# Nanobody Recognition of a Helical Surface on a Brachyspira Anti-Sigma Factor Antagonist

A leucine in a short loop, flanked by two more leucines in the adjoining helices, marks the site considered here on a putative anti-sigma factor antagonist from Brachyspira.

Target sequence: MAIEFNDAYISIVPEANLCSSEEIYRFANESEEAASIRMPIVILDLKNTKEINSAGIAKILKLYKNLQALKIKLYMMNLNADVEPILKNLLLTYLITKIESVKDLDL

Starting nanobody (VHH) sequence: EVQLVESGGGLVQPGRSLTLSCAASGSTSGFLSMGWYRQAPGKQRELVAAILSDILIYADSVKGRFTISRDNAKNSIYLQMNSLRPEDTALYYCARSPESPTTRTYWGQGTQVTVSS

Computed backbone of the complex, before any changes:
């Protein structure tokens, strides 16, 4: 569920993994909703995501491309120990900056 | 399985250009990313440039000087390196990462680039 907090950012916090069709569909809808609000920053918070497959990775890339086209900055946080190496090997952590806290943002 | 072979490295003076090539053979489909990394003596391997899906990524230190490109007909990627500096001296590797998260990244053997007067 997307969580709006202030004038500078909105968070997307998937409640489960990014593997099943239902999980991927829900994430895609949350991503479109977050982008439509037009906050200057979106945070993808993966604290509840312990597994991700190629379909989930594709939707993260789609989110990135959509936000880039809108001039909205995308960050990631709370990468699980099983997920982070996958995202690093696929260069998603290079494309999408990992932060440890919202305090790392220039707000 | 994919095999990656780099070429085009050498010794050049500062300010000059080189083009690196990486030819892939074997099973060349199913890759999400492909790109160039480099490792200088005593340093960790670092990303230089990559194509992730259709998105180009560059390290800040090379933006505006290096250009990555792809030729799908030749199953090859290239790194055009302009305005070379001594700090670009490194062993340059090409790599491809499969779309599937359970499959490892494939690496070439590397080609040496030395920028020195």
């Amino acid at each position: 569920m997307a969580i709006e907090f202030n004038d500078a950012y909105i968070s997307i916090v998937p409640e489960a993994n990014l593997c099943s069709s239902e999980e991927i569909y829900r994430f895609a809808n949350e991503s479109e909703e977050a982008a439509s609000i037009r906050m200057p920053i979106v945070i993808l918070d993966l604290k509840n995501t312990k597994e991700i497959n190629s379909a989930g990775i594709a939707k993260i890339l789609k989110l990135y491309k959509n936000l880039q086209a809108l001039k909205i900055k995308l960050y990631m946080m709370n990468l699980n120990a099983d997920v982070e190496p996958i995202l690093k090997n696929l260069l998603l952590t290079y494309l999408i900056t990992k932060i440890e806290s919202v305090k790392d943002l220039d707000l | 399985e994919v095999q990656l072979v780099e070429s085009g490295g050498g010794l050049v003076q500062p300010g000059r250009s080189l083009t690196l090539s990486c030819a892939a053979s074997g099973s060349t489909s199913g890759f999400l990313s492909m790109g160039w990394y480099r490792q200088a003596p005593g340093k960790q391997r670092e990303l230089v440039a990559a194509i992730l899906s259709d998105i180009l990524i560059y390290a800040d230190s090379v933006k505006g000087r290096f250009t990555i490109s792809r030729d799908n007909a030749k199953n090859s990627i290239y790194l055009q390196m302009n305005s070379l500096r001594p700090e670009d001296t490194a062993l340059y590797y090409c790599a491809r990462s499969p779309e599937s998260p359970t499959t490892r990244t494939y690496w070439g053997q590397g080609t040496q680039v030395t920028v020195s007067s």

All structures and binding outcomes described here come from computation, and none from experiment. Numbering is sequential along each chain and follows no antibody scheme.

The loop leucine is target L91, within a stretch that also presents I86, N89, L90, L92, Y94 and L95. Another helical stretch of the target contributes S54, I57, A58, L61, Y64 and K65. Each mutant is compared with the baseline, the best design up to that point.

## CDR1 and CDR3 around target L90

The CDR1 substitution S33L gives a large predicted gain and becomes the baseline. Serine only grazes target L91, whereas leucine rests against both L90 and L91, probably burying more of their nonpolar surface. Binder I57 also replaces binder L52 as a partner of target L91.

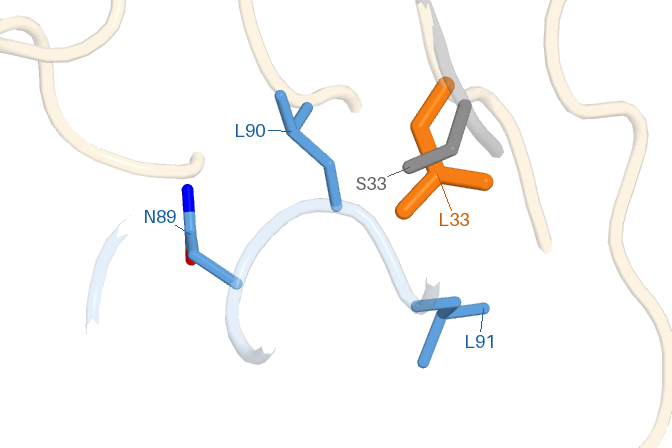
S33L beside target N89, L90 and L91, with the old side chain in gray, the new one in orange and target residues in blue. These views use one predicted model apiece and draw its polar contacts as dashes; a bond that most other predictions lack is treated as absent in the text.

P101D, in CDR3, brings a predicted gain and is carried forward. Proline lies against target I86, while aspartate has no lasting partner. The benefit may come from freeing the loop to rearrange: binder T102 and the backbone at E99 now engage target S54, and binder L32 reaches target I57.

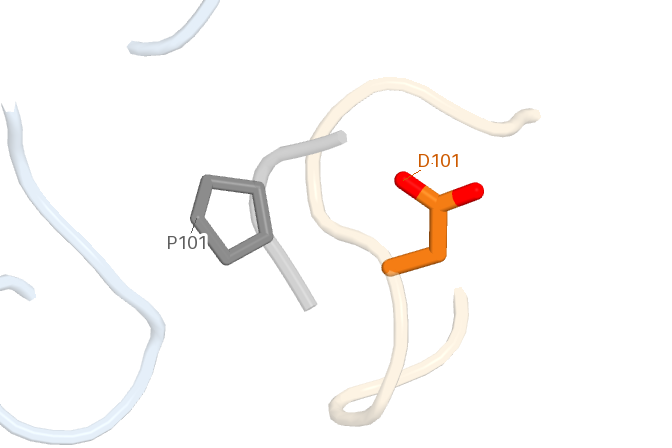
P101D, with the old binder laid onto the new pose and no target residue near enough to draw.

S97I, also in CDR3, leaves the prediction essentially unchanged and is not kept. Isoleucine settles against target N89 and L90, which serine only skims, but binder T103 loses target I86, possibly offsetting any benefit.

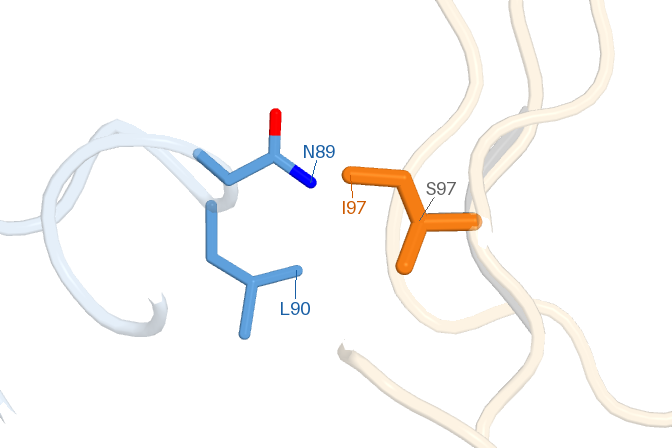
S97I beside target N89 and L90.

Back in CDR1, L33I causes a large predicted loss, so leucine stays. Both isomers contact target L90 and L91, and the mutant even adds a backbone hydrogen bond between binder T102 and target N89. The contacts do not explain the loss, though isoleucine's branching next to the backbone may fit less well.

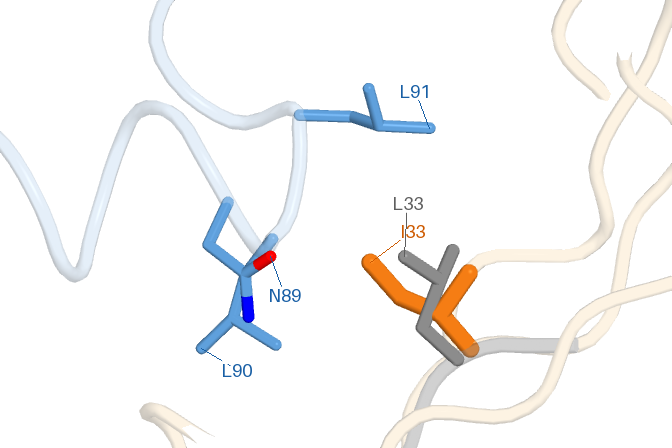
L33I beside target N89, L90 and L91.

## CDR2 and CDR3 along the target helices

The paired CDR2 substitutions S53Y and Y58I yield no clear predicted change, and neither is retained. Binder position 53 remains at the margin of target L61. Position 58 gives up a backbone hydrogen bond to target Y94, while one appears between binder T102 and target N89.

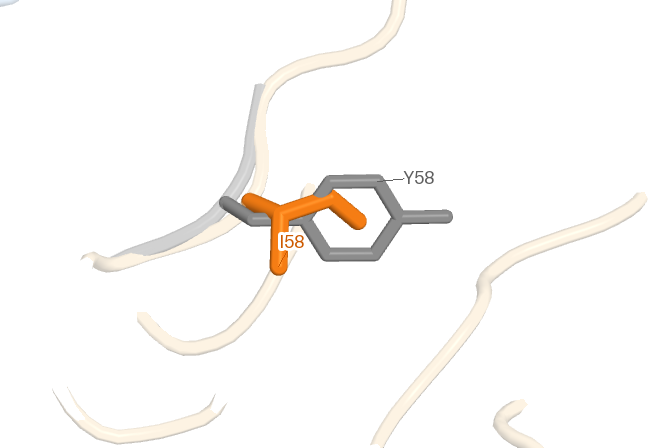
Y58I, with no target residue near enough to draw.

T103S, in CDR3, is neutral in the prediction, and the baseline stands. Without threonine's methyl group, the residue leaves target I86 and only brushes N89, while binder T102 again forms its backbone hydrogen bond to target N89.

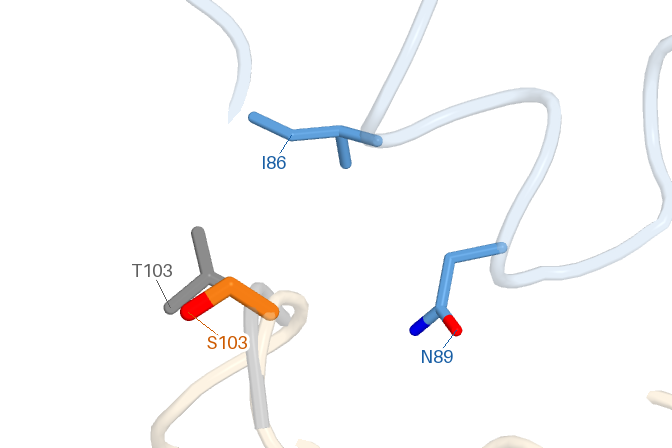
T103S beside target I86 and N89.

With I55W in CDR2, the result is a large predicted loss, and isoleucine is kept. Isoleucine nestles among target L61, Y64, K65 and L95, but tryptophan holds only K65. The salt bridge from binder D54 to target K65 disappears, as does the backbone hydrogen bond from binder E99 to target S54. The indole is probably too bulky for this spot and disturbs the wider fit.

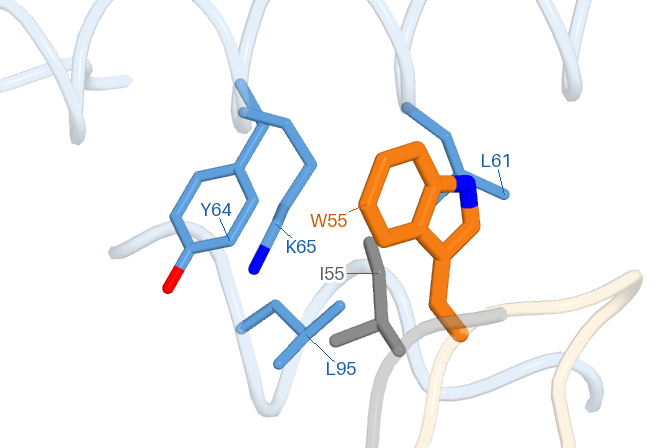
I55W beside target L61, Y64, K65 and L95.

The CDR3 mutant E99T is predicted to match the baseline and is set aside. Both residues make a backbone hydrogen bond to target S54, an interaction that apparently does not require glutamate.

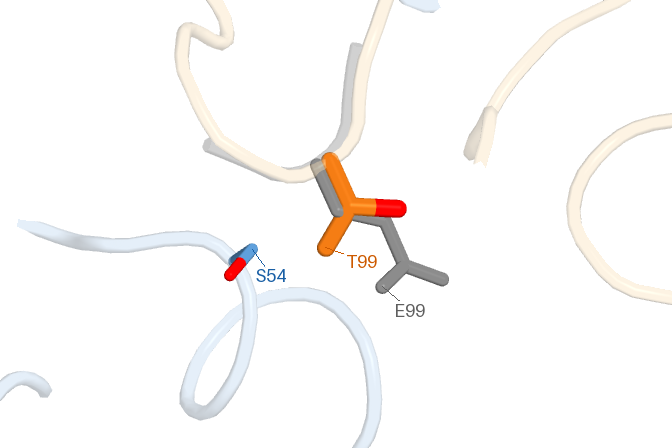
E99T beside target S54.

Together, S53M in CDR2 and T102L in CDR3 produce a predicted gain, and both enter the baseline. Where serine scarcely reaches target L61, methionine lies across target I57, A58 and L61. Binder position 102 keeps target L90, trades target S54 and I57 for N53 and I86, and adds a backbone hydrogen bond to N89.

Other contacts shift too. Binder L52 gains target L90, binder R104 makes a backbone hydrogen bond to target N89, and binder E99 exchanges its backbone bond to target S54 for another hydrogen bond to that residue. Binder L32 loses target I57, and binder I55 loses target L95. Broader nonpolar coverage plausibly explains the gain, but neither substitution can be credited alone.

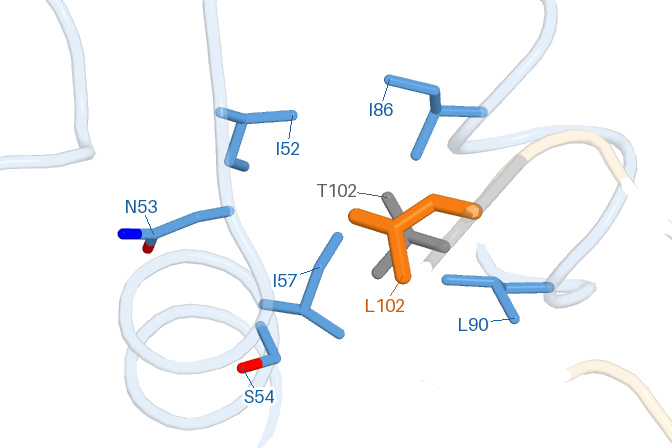
T102L beside target I52, N53, S54, I57, I86 and L90.

L52F, in CDR2, leads to a large predicted loss and is dropped. Phenylalanine retains leucine's contacts with target L61 and L90 and adds target I57 and L92. Contacts alone therefore fail to account for the outcome; the rigid ring may crowd a space that leucine already fills.

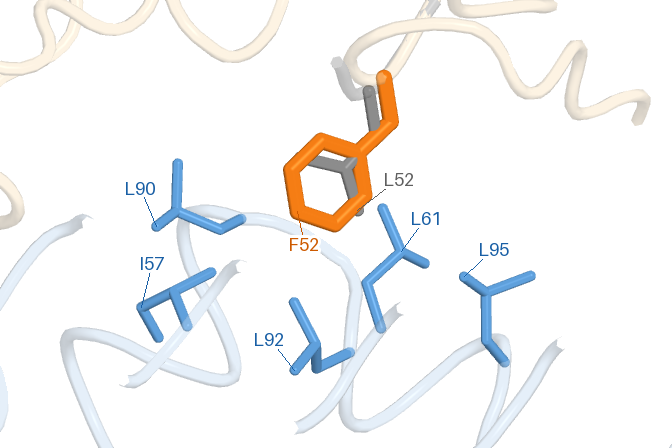
L52F beside target I57, L61, L90, L92 and L95.

## Polar contacts at target N89 and K65

S97T, in CDR3, shows neither a predicted gain nor a loss, so serine remains. Threonine turns glancing contacts into a hydrogen bond with target N89 and packing against L90, and binder L32 and L52 pick up target I57 and L92, respectively. The hydrogen bonds from binder E99 to target S54 and from binder R104 to target N89 vanish, suggesting an even trade.

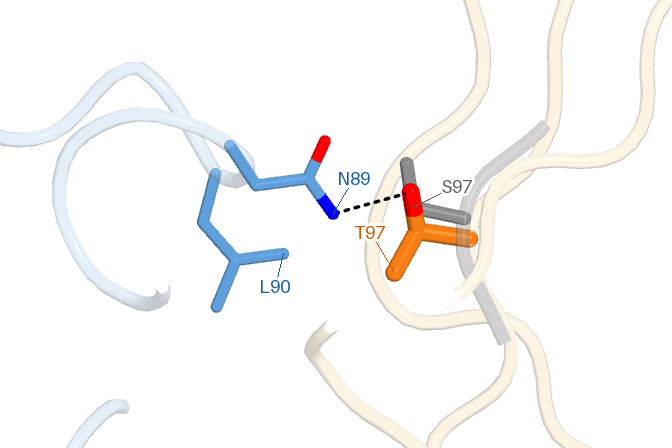
S97T beside target N89 and L90.

Further along CDR3, T105S makes no appreciable predicted difference and is not adopted. Both residues carry a hydroxyl and hydrogen-bond to target N89, so the methyl group seems dispensable.

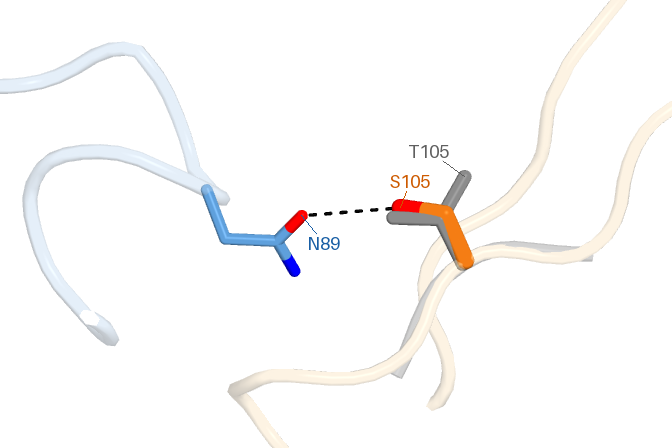
T105S beside target N89.

In CDR2, D54Q leaves predicted binding level, and the baseline holds. Glutamine forfeits the salt bridge to target K65 and finds no stable partner, while binder T103 gains target P85. The charge pair may be worth little, as is common where water competes for both partners.

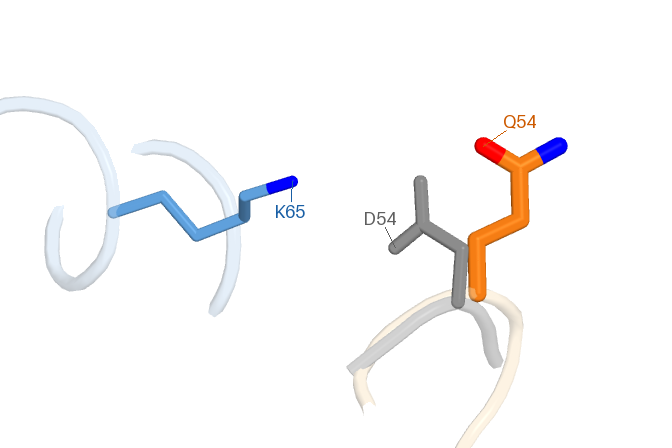
D54Q beside target K65.

Combining D54G with Y58T in CDR2 is likewise neutral in the prediction, and neither is carried forward. The salt bridge to target K65 again goes, and binder T103 again meets target P85. Binder position 58 only skirts target Y94 with either side chain.

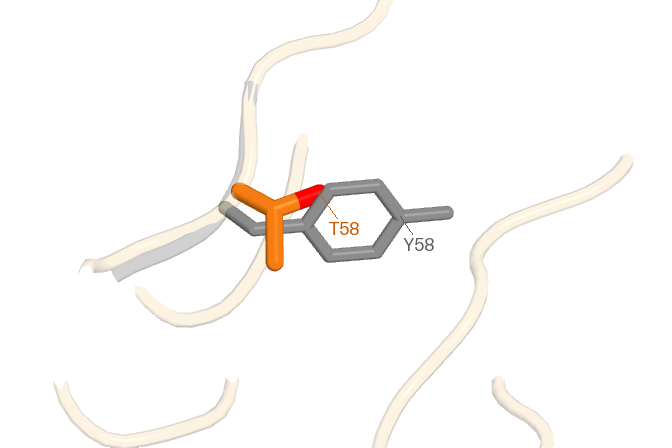
Y58T, with no target residue close enough to be shown.

## Nonpolar contacts across the CDRs

The binder's CDR2 substitution I57V has little predicted effect and is not kept. The shorter valine lets go of target L91 but preserves Y94 and L95. Binder L33 and L47 also cover target L91, which may explain the tolerance.

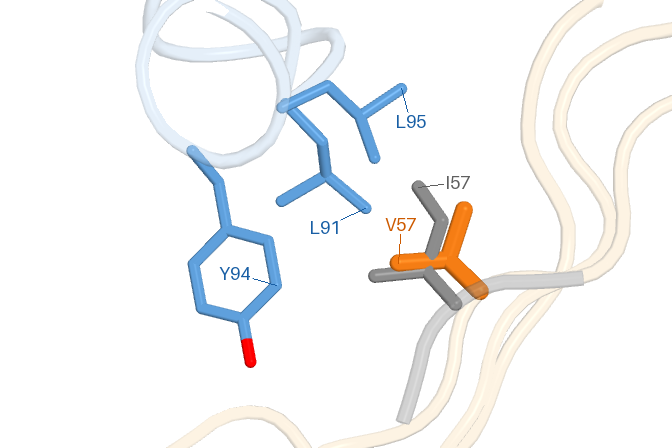
Binder I57V beside target L91, Y94 and L95.

L32Y, in CDR1, results in a predicted loss, so leucine is retained. Tyrosine keeps target S54 and L90, adds target I57 and hydrogen-bonds to the S54 backbone. However, binder T103 loses target I86, and binder R104 loses its backbone bond to target N89. Accommodating the ring may come at the expense of CDR3.

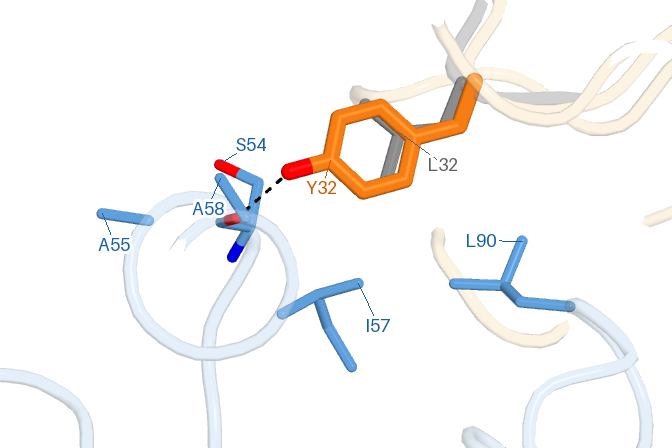
L32Y beside target S54, A55, I57, A58 and L90.

T103S, now next to binder L102, again gives no predicted change of note, and threonine stays. Serine makes only light contact with target I86 and N89, so threonine's closer fit against I86 appears to contribute little.

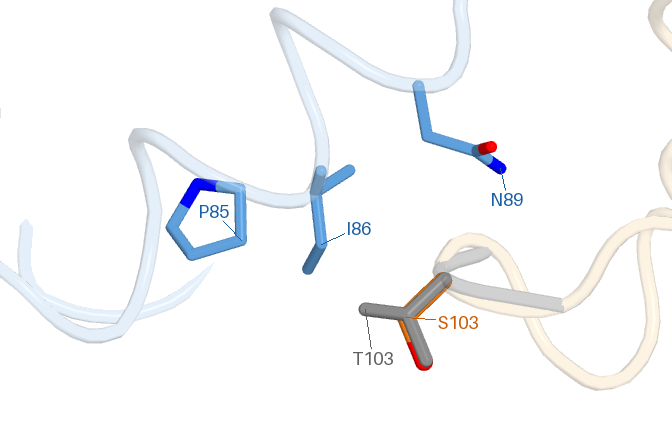
T103S beside target P85, I86 and N89.

## The interface as a whole

The best design of the series carries S33L, S53M, P101D and T102L. It shows a large predicted gain over the start, and its interface is modelled with confidence.

Final sequence: EVQLVESGGGLVQPGRSLTLSCAASGSTSGFLLMGWYRQAPGKQRELVAAILMDILIYADSVKGRFTISRDNAKNSIYLQMNSLRPEDTALYYCARSPESDLTRTYWGQGTQVTVSS

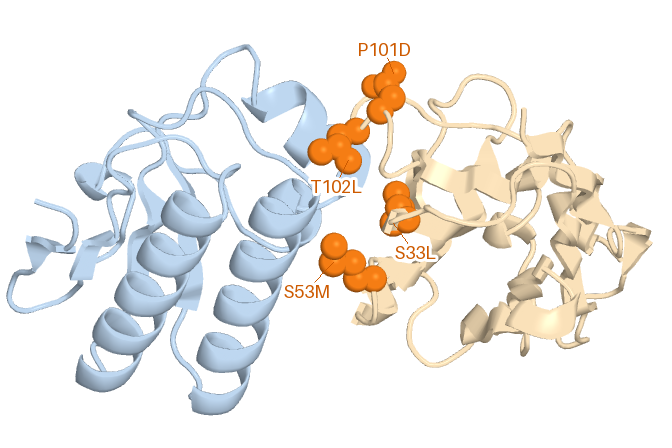
The final complex, with the target in pale blue, the binder in pale orange and the side chains that differ from the start as orange spheres.

The predictions favor a binder that covers this target's leucine-rich surface with well-fitted aliphatic side chains. Leucine is preferred at binder positions 32, 33 and 52, around target L90, L91 and L61, and isoleucine at position 55, against target L61 and K65. Binder I57 and framework L47 cover target L91 and Y94, with valine tolerated at 57. Binder M53 and L102 are favored as a pair, and aspartate is preferred to proline at 101, perhaps through loop shape.

Polar contacts appear more forgiving. The modelled hydrogen bonds to target S54 and N89 survive threonine at binder position 99 and serine at 105, and the salt bridge to target K65 can go without evident predicted cost. The predictions disfavor isoleucine at binder position 33 and the aromatic residues tried at 32, 52 and 55, even where a ring reaches more of the target.